A minibinder for a Prunus RNA ligase/cyclic nucleotide phosphodiesterase family protein

The binder covered a largely nonpolar surface of this Prunus protein, a member of the RNA ligase/cyclic nucleotide phosphodiesterase family, where exposed strands lay between loops and the edge of a helix. All structures and outcomes described here were computed, and none was checked by experiment.

Target sequence: MENSETTTTISSAPNPVRQKVRTYAAWAVIPDHVSNRIKKVMEGLRDEFGGPEITPHIPVLGSIRTREDDVIRNFKEACGKSSCFPCTVVDVLPGPFYYQNVYLFIHPDQVTYPIRNFTDHFDQLASMPHFSLLYGELIDEEKEKAKERAMVLDDGLVGLTFTITRFALYKCNKDRTQQSWEKIAEHSLPR

Starting binder, 63 residues: MKKYIPKEIAEKFLEKAGYDKEKYIETGIMFVLHFAYLYKGKRPNGSTEISEEDMEEFLKKYL

The predicted pose of the binder on its target:
């Protein structure tokens, strides 16, 4: 576990401790009023259909393996070259994956370029933006019921509009519910 | 007329675009599903059948 580097010539400085490679992700931070509103919908869905508690977010940078000081520096630089962007919920949709069993579909025209601009700093394919309401492995009939329930719990979801002004960087771990992921940086986006 | 499922289209997209298929397959599938929903009126289901013509339109749009 120890790394050793020989400093040439005069110096006897101790070898620096190399940071280990770890896994990181970045999320768009949801404005508090929208986040609180959506948490109520998520709670109602979990009460009926199960699943873990989810921190409201839109994924921006998928998991990458790198050193922490490198990712924090790159994150801050990429945020500084980004812009705020609006999000509009187009629909509430069922999806085929655990992390997208039921989600808010965000209009891609508003978000695709800002997110790609950010992820290009990390050489990563940007995800199609989504705002998950429910994680799970429901069958299609249950997903349809959950989608309909979400719209009953809040009949203003379609057309909901908010602005992304901040990204947050997380240190990931093996917790698939993401609740123990550690936020290690958060940064505002220029206008 | 030949039909495809979203995974098949996503794999072709990722290969042509030079992305690691294992890492990005779910992302690719979501791109296809959202395209099908927005432009073809199809529900986002991983088993949804996509025509060859729609597949070619998807590839032209995103490659």
């Amino acid at each position: 576990m120890e790394n050793s580097e020989t400093t040439t010539t005069i110096s006897s400085a101790p070898n620096p401790v190399r940071q280990k490679v770890r896994t990181y992700a970045a999320w768009a931070v949801i404005p508090d009023h929208v986040s609180n509103r959506i948490k109520k919908v998520m709670e109602g869905l979990r009460d009926e259909f199960g699943g873990p508690e989810i921190t409201p977010h839109i994924p921006v940078l998928g998991s990458i393996r790198t050193r922490e000081d490198d990712v924090i520096r790159n994150f801050k630089e990429a945020c500084g070259k980004s812009s705020c962007f609006p999000c509009t919920v187009v629909d509430v949709l069922p999806g085929p994956f655990y992390y997208q069993n039921v989600y808010l579909f965000i209009h891609p025209d508003q978000v695709t370029y800002p997110i790609r601009n950010f992820t290009d700093h990390f050489d990563q394919l940007a995800s199609m933006p989504h705002f998950s309401l429910l994680y799970g492995e429901l069958i299609d009939e249950e997903k349809e019921k959950a989608k309909e329930r979400a719209m009953v719990l809040d009949d203003g979801l379609v057309g909901l509009t908010f602005t992304i002004t901040r990204f947050a960087l997380y240190k990931c771990n093996k917790d698939r519910t993401q609740q123990s992921w550690e936020k290690i940086a958060e940064h505002s986006l220029p206008r | 007329m030949k039909k495809y499922i979203p995974k098949e289209i996503a794999e072709k997209f990722l290969e042509k675009a030079g992305y690691d298929k294992e890492k990005y397959i779910e992302t690719g599938i979501m791109f296809v599903l959202h395209f099908a929903y927005l432009y073809k009126g199809k529900r986002p289901n991983g088993s949804t059948e996509i025509s060859e013509e729609d597949m070619e339109e998807f590839l032209k749009k995103y490659l």

The binder's second helix made most of the initial contacts, running from the target's loop residues F97 and L125 to its strand residues D91, L93 and F105. Each candidate was built on the best design so far, called the template, and compared with it.

The first candidate combined M30L and F31E, and it ranked far worse. In the template's second helix, M30 lay against target P96, F97, Q100, Y103 and M128, and F31 against S127 and M128. The candidate could not be placed reliably on the target. A branched leucine may fit poorly where methionine threaded through, and glutamate brings charge to a nonpolar contact, but the two effects were not separated.

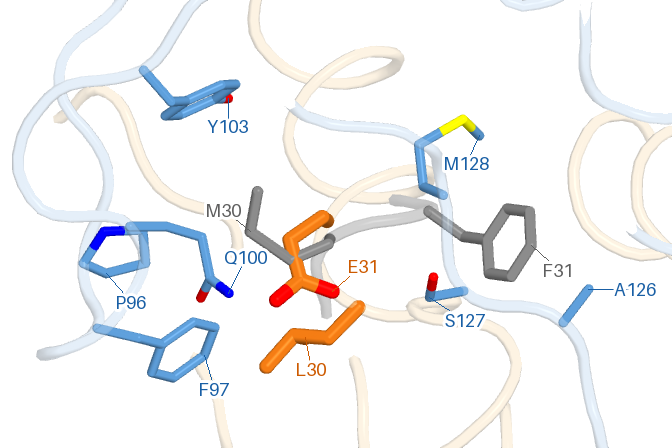
M30L and F31E overlaid on the earlier pose near target P96, F97, Y103 and M128, with old side chains gray, new ones orange and target residues blue. Dashes in these pictures mark polar contacts in a single prediction; the text goes by what most predictions agree on, which may be fewer bonds.

L38A with N45S also underperformed badly in silico. Binder L38, in the second helix, had rested on target F105 and P108, while N45, in the following loop, hydrogen-bonded to target D140. Both replacements were shorter and may have fallen out of reach, though no dependable complex emerged to show it.

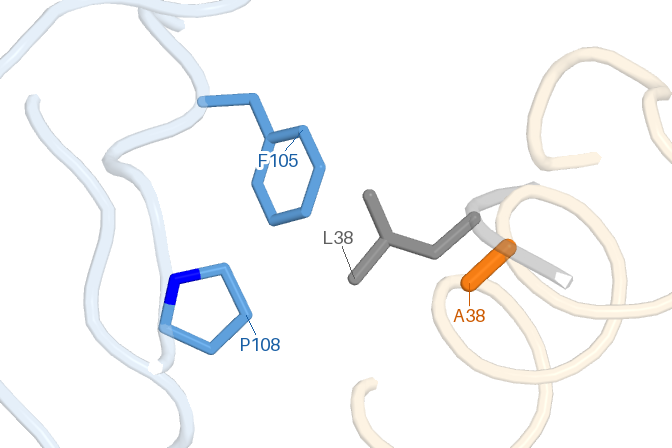
L38A overlaid on the earlier pose beside target F105 and P108.

Pairing L33A with R43K was predicted to weaken binding greatly. The binder's helical L33 had touched target P96, and its loop residue R43 formed a salt bridge with target E144, close to the like-charged K147. Alanine offers less nonpolar surface, and lysine keeps the charge but changes the hydrogen-bonding geometry. With the binding position uncertain, neither could be singled out.

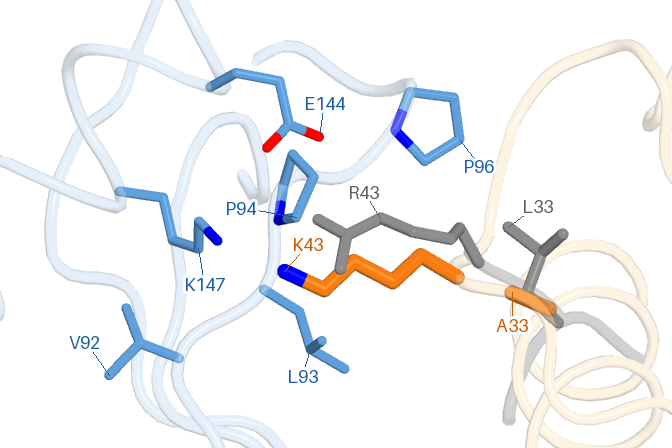
L33A and R43K overlaid on the earlier pose near target P96, E144 and K147.

Y19F together with L38Y ranked better, and both edits entered the template. In a binder loop, F19 kept the tyrosine's contact with target L125 and added Q124. Y38 retained F105 and P108, reached V90 and H107, and hydrogen-bonded to H107, as suits a large ring with a polar tip. Elsewhere, binder F31 gained target P129 and binder Y39 bonded to target D109, while binder Y24 lost its bond to the L125 backbone. The broader coverage plausibly helped, but the gain belonged to the pair.

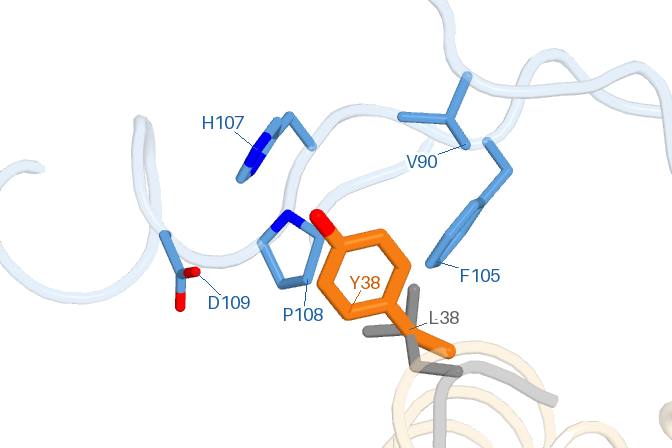
L38Y among target V90, F105, H107, P108 and D109.

L33M, made alone, outperformed the template in silico and was carried forward. Methionine met target P96 just as leucine had, so the contacts did not explain the improvement. Its flexible, unbranched chain may have settled more comfortably against the proline ring.

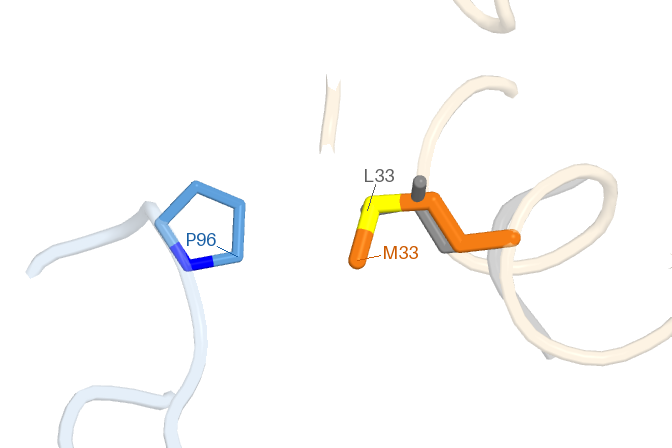
L33M next to target P96.

A candidate carrying T27I and F31R ranked much worse. In the second helix, I27 kept the threonine's contact with target L125 and added S127. R31 stayed on target M128 and hydrogen-bonded to the A126 backbone, but gave up the phenylalanine's contacts with S127 and P129. Binder Y24 also lost a hydrogen bond to target Q124. The new contacts apparently did not make up for those lost.

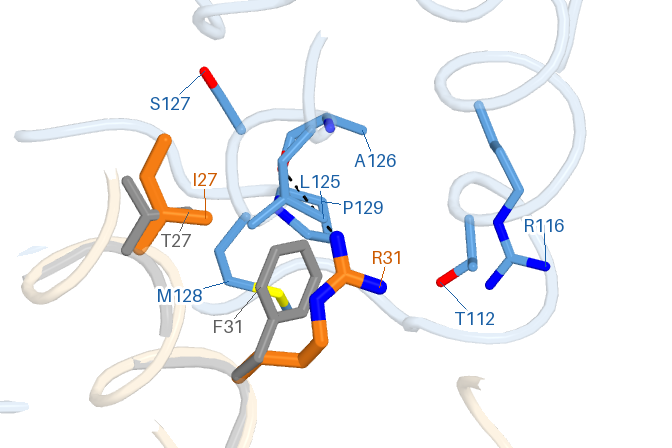
T27I and F31R beside the target loop from L125 to P129.

T27I by itself was predicted to weaken binding sharply. The template's threonine sat against target L125, whereas the isoleucine version had no trustworthy placement. A more hydrophobic residue might seem suited to a leucine neighbour, so the contact did not account for this result. The extra bulk or the missing hydroxyl may have mattered.

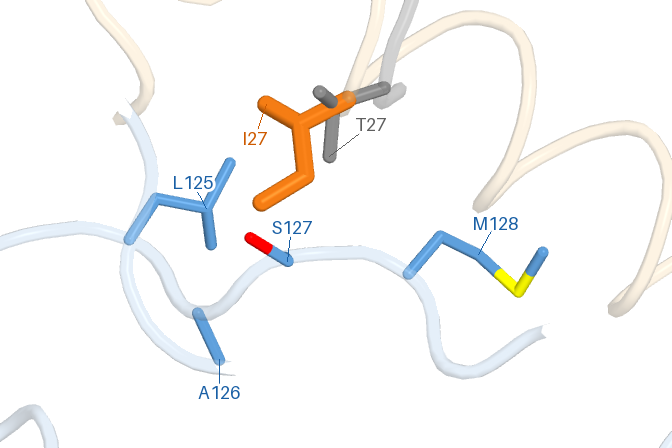
T27I overlaid on the earlier pose near target L125, A126, S127 and M128.

F31R alone likewise fell far below the template in the ranking, without a well-defined complex. The phenyl ring had covered target S127, M128 and P129, an uncharged stretch that probably favored a flat nonpolar group over a long, charged one. Each edit of the T27I and F31R pair was thus damaging on its own.

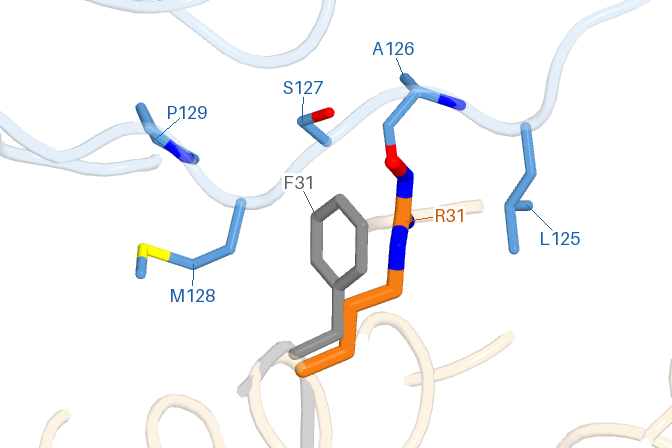
F31R by target S127, M128 and P129.

With H34F, the design underperformed in silico by a wide margin. The phenylalanine, in the second helix, kept the histidine's packing with target Y103, F105 and M128 and even added P129. It could not, however, hydrogen-bond to Y103, and binder Y39 lost contact with target P108. This suggested that a polar partner for the tyrosine hydroxyl was worth more here than additional nonpolar contact.

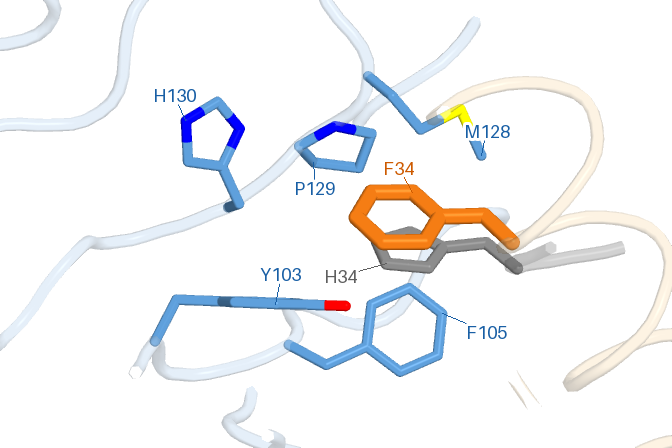
H34F among target Y103, F105, M128 and P129.

Combining F31R and H34F ranked far worse as well. The candidate lacked both the ring that covered target S127 to P129 and the histidine that bonded to target Y103, and its position on the target was unresolved. Neither edit rescued the other.

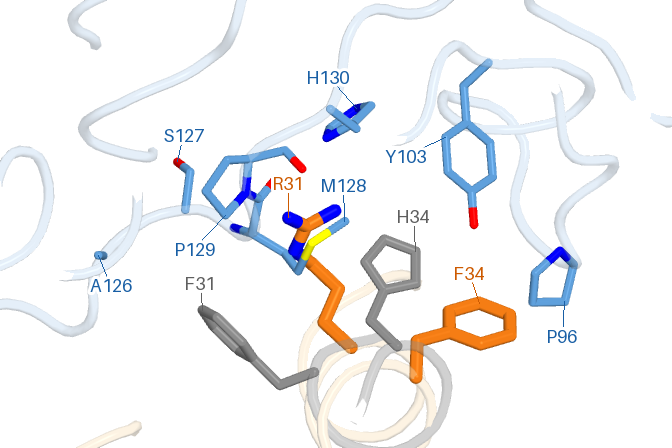
F31R and H34F overlaid on the earlier pose near target Y103, M128 and P129.

For F31R with Y38L, the prediction was much weaker binding. Restoring the binder's original leucine removed the tyrosine that had reached target V90 and bonded to H107, while arginine again replaced the ring over target M128. No reliable arrangement was found. Because F31R alone had already caused a large drop, the cost of Y38L could not be judged.

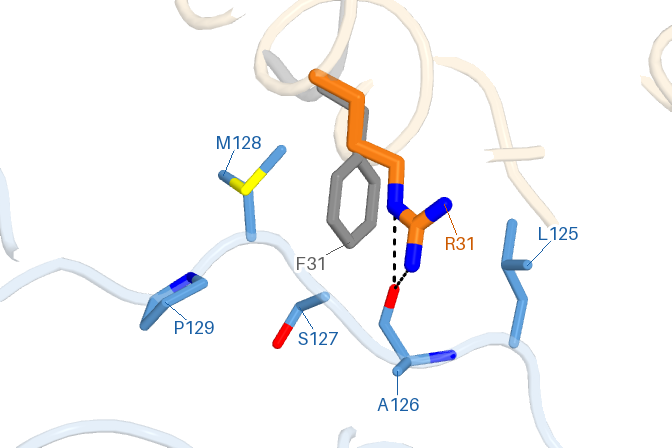
F31R near target S127, M128 and P129.

G46L was predicted to strengthen binding, and the template took it up. The glycine, in the loop after the binder's second helix, had made no consistent contact with the target. Leucine reached target P96, joining binder M30 and M33 around that proline. The likely benefit was fuller burial of an exposed nonpolar ring.

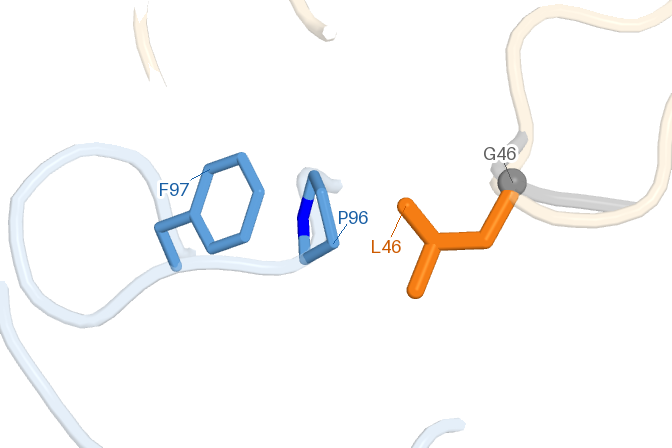
G46L beside target P96 and F97.

Tried on this updated template, F31R again ranked far worse. The phenylalanine's packing on target S127, M128 and P129 gave way to an uncertain placement of the whole binder. The added leucine at binder position 46 evidently could not compensate.

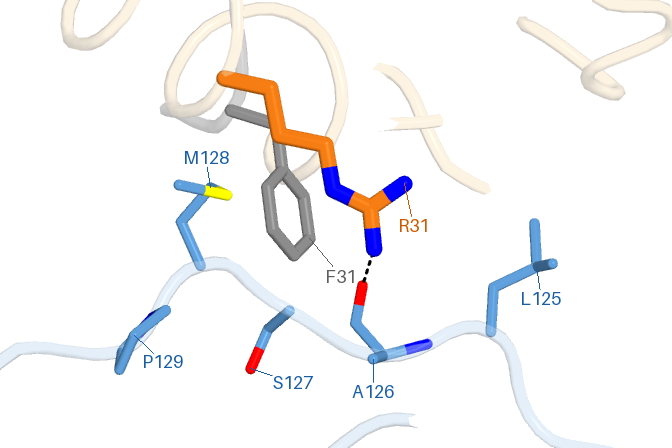
F31R alongside the target loop from L125 to P129.

L46A underperformed heavily in silico. Alanine lost the leucine's contact with target P96 and found no lasting substitute. Like the earlier glycine, it was probably too short to bridge the gap, although that contact alone did not explain why the drop was so large.

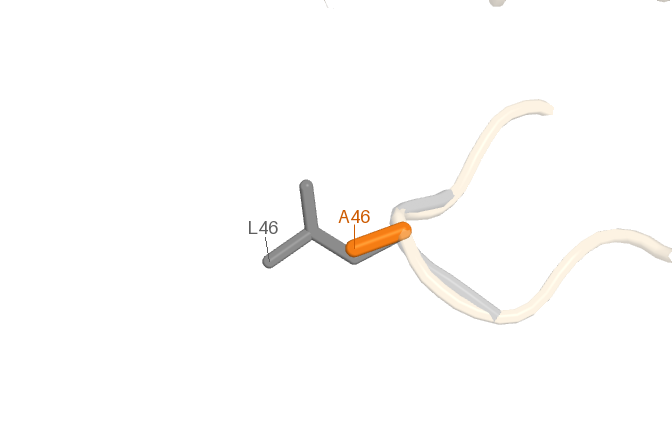
L46A with the old binder overlaid on the new pose, and no target residue near enough to be drawn.

M33F with L63I ranked worse, and the template stayed unchanged. Binder F33 still met target P96, while the terminal I63 lost the leucine's faint contact with target R116. Binder R43 regained its salt bridge with target E144, along with its closeness to K147. Meanwhile binder M30 lost target P96, F31 lost P129 and P44 lost L93. The rigid ring may have shifted the helix, but the two edits were not tested apart.

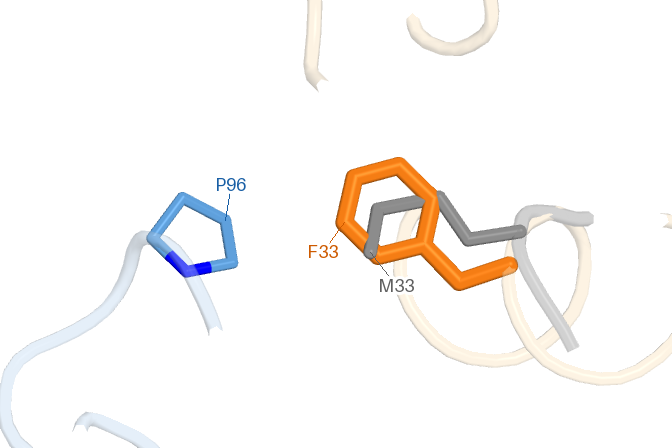
M33F against target P96.

The best design overall carried Y19F, L33M, L38Y and G46L. It ranked far better than the starting binder, and its interface was predicted with confidence.

Final binder: MKKYIPKEIAEKFLEKAGFDKEKYIETGIMFVMHFAYYYKGKRPNLSTEISEEDMEEFLKKYL

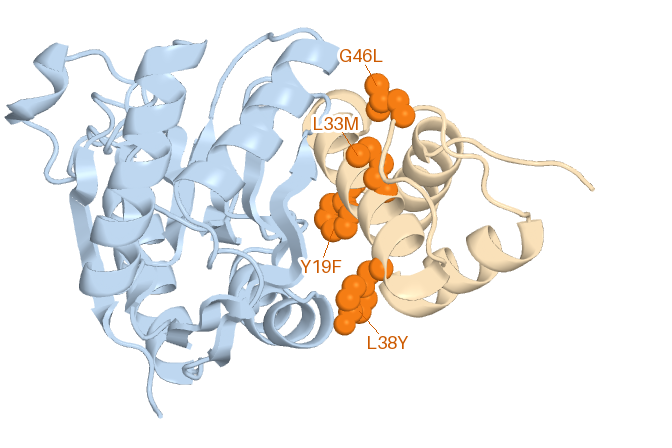
The whole final complex, with the target pale blue, the binder pale orange and side chains that differ from the start shown as orange spheres.

For this target, the predictions favored a helix with closely fitted nonpolar side chains and selected hydrogen bonds. The clearest preferences were for phenylalanine at binder position 31, over target S127 to P129, histidine at 34, bonding to target Y103, and threonine at 27, beside target L125. Around target P96, they favored flexible methionine at 33 and a loop residue with leucine's reach at 46.

Tyrosine at binder position 38, spanning target V90, F105, H107 and P108, was favored jointly with phenylalanine at 19, against target Q124 and L125. Binder M30 and Y37 also carried the modelled interface, around target Y103 and D91 respectively, but M30 was only changed in a pair and Y37 never was. The predictions argued against arginine, and probably charge in general, at 31, against a side chain too short to reach at 46, and against trading the polar residues at 27 and 34 for larger hydrophobic ones, even where these added contacts.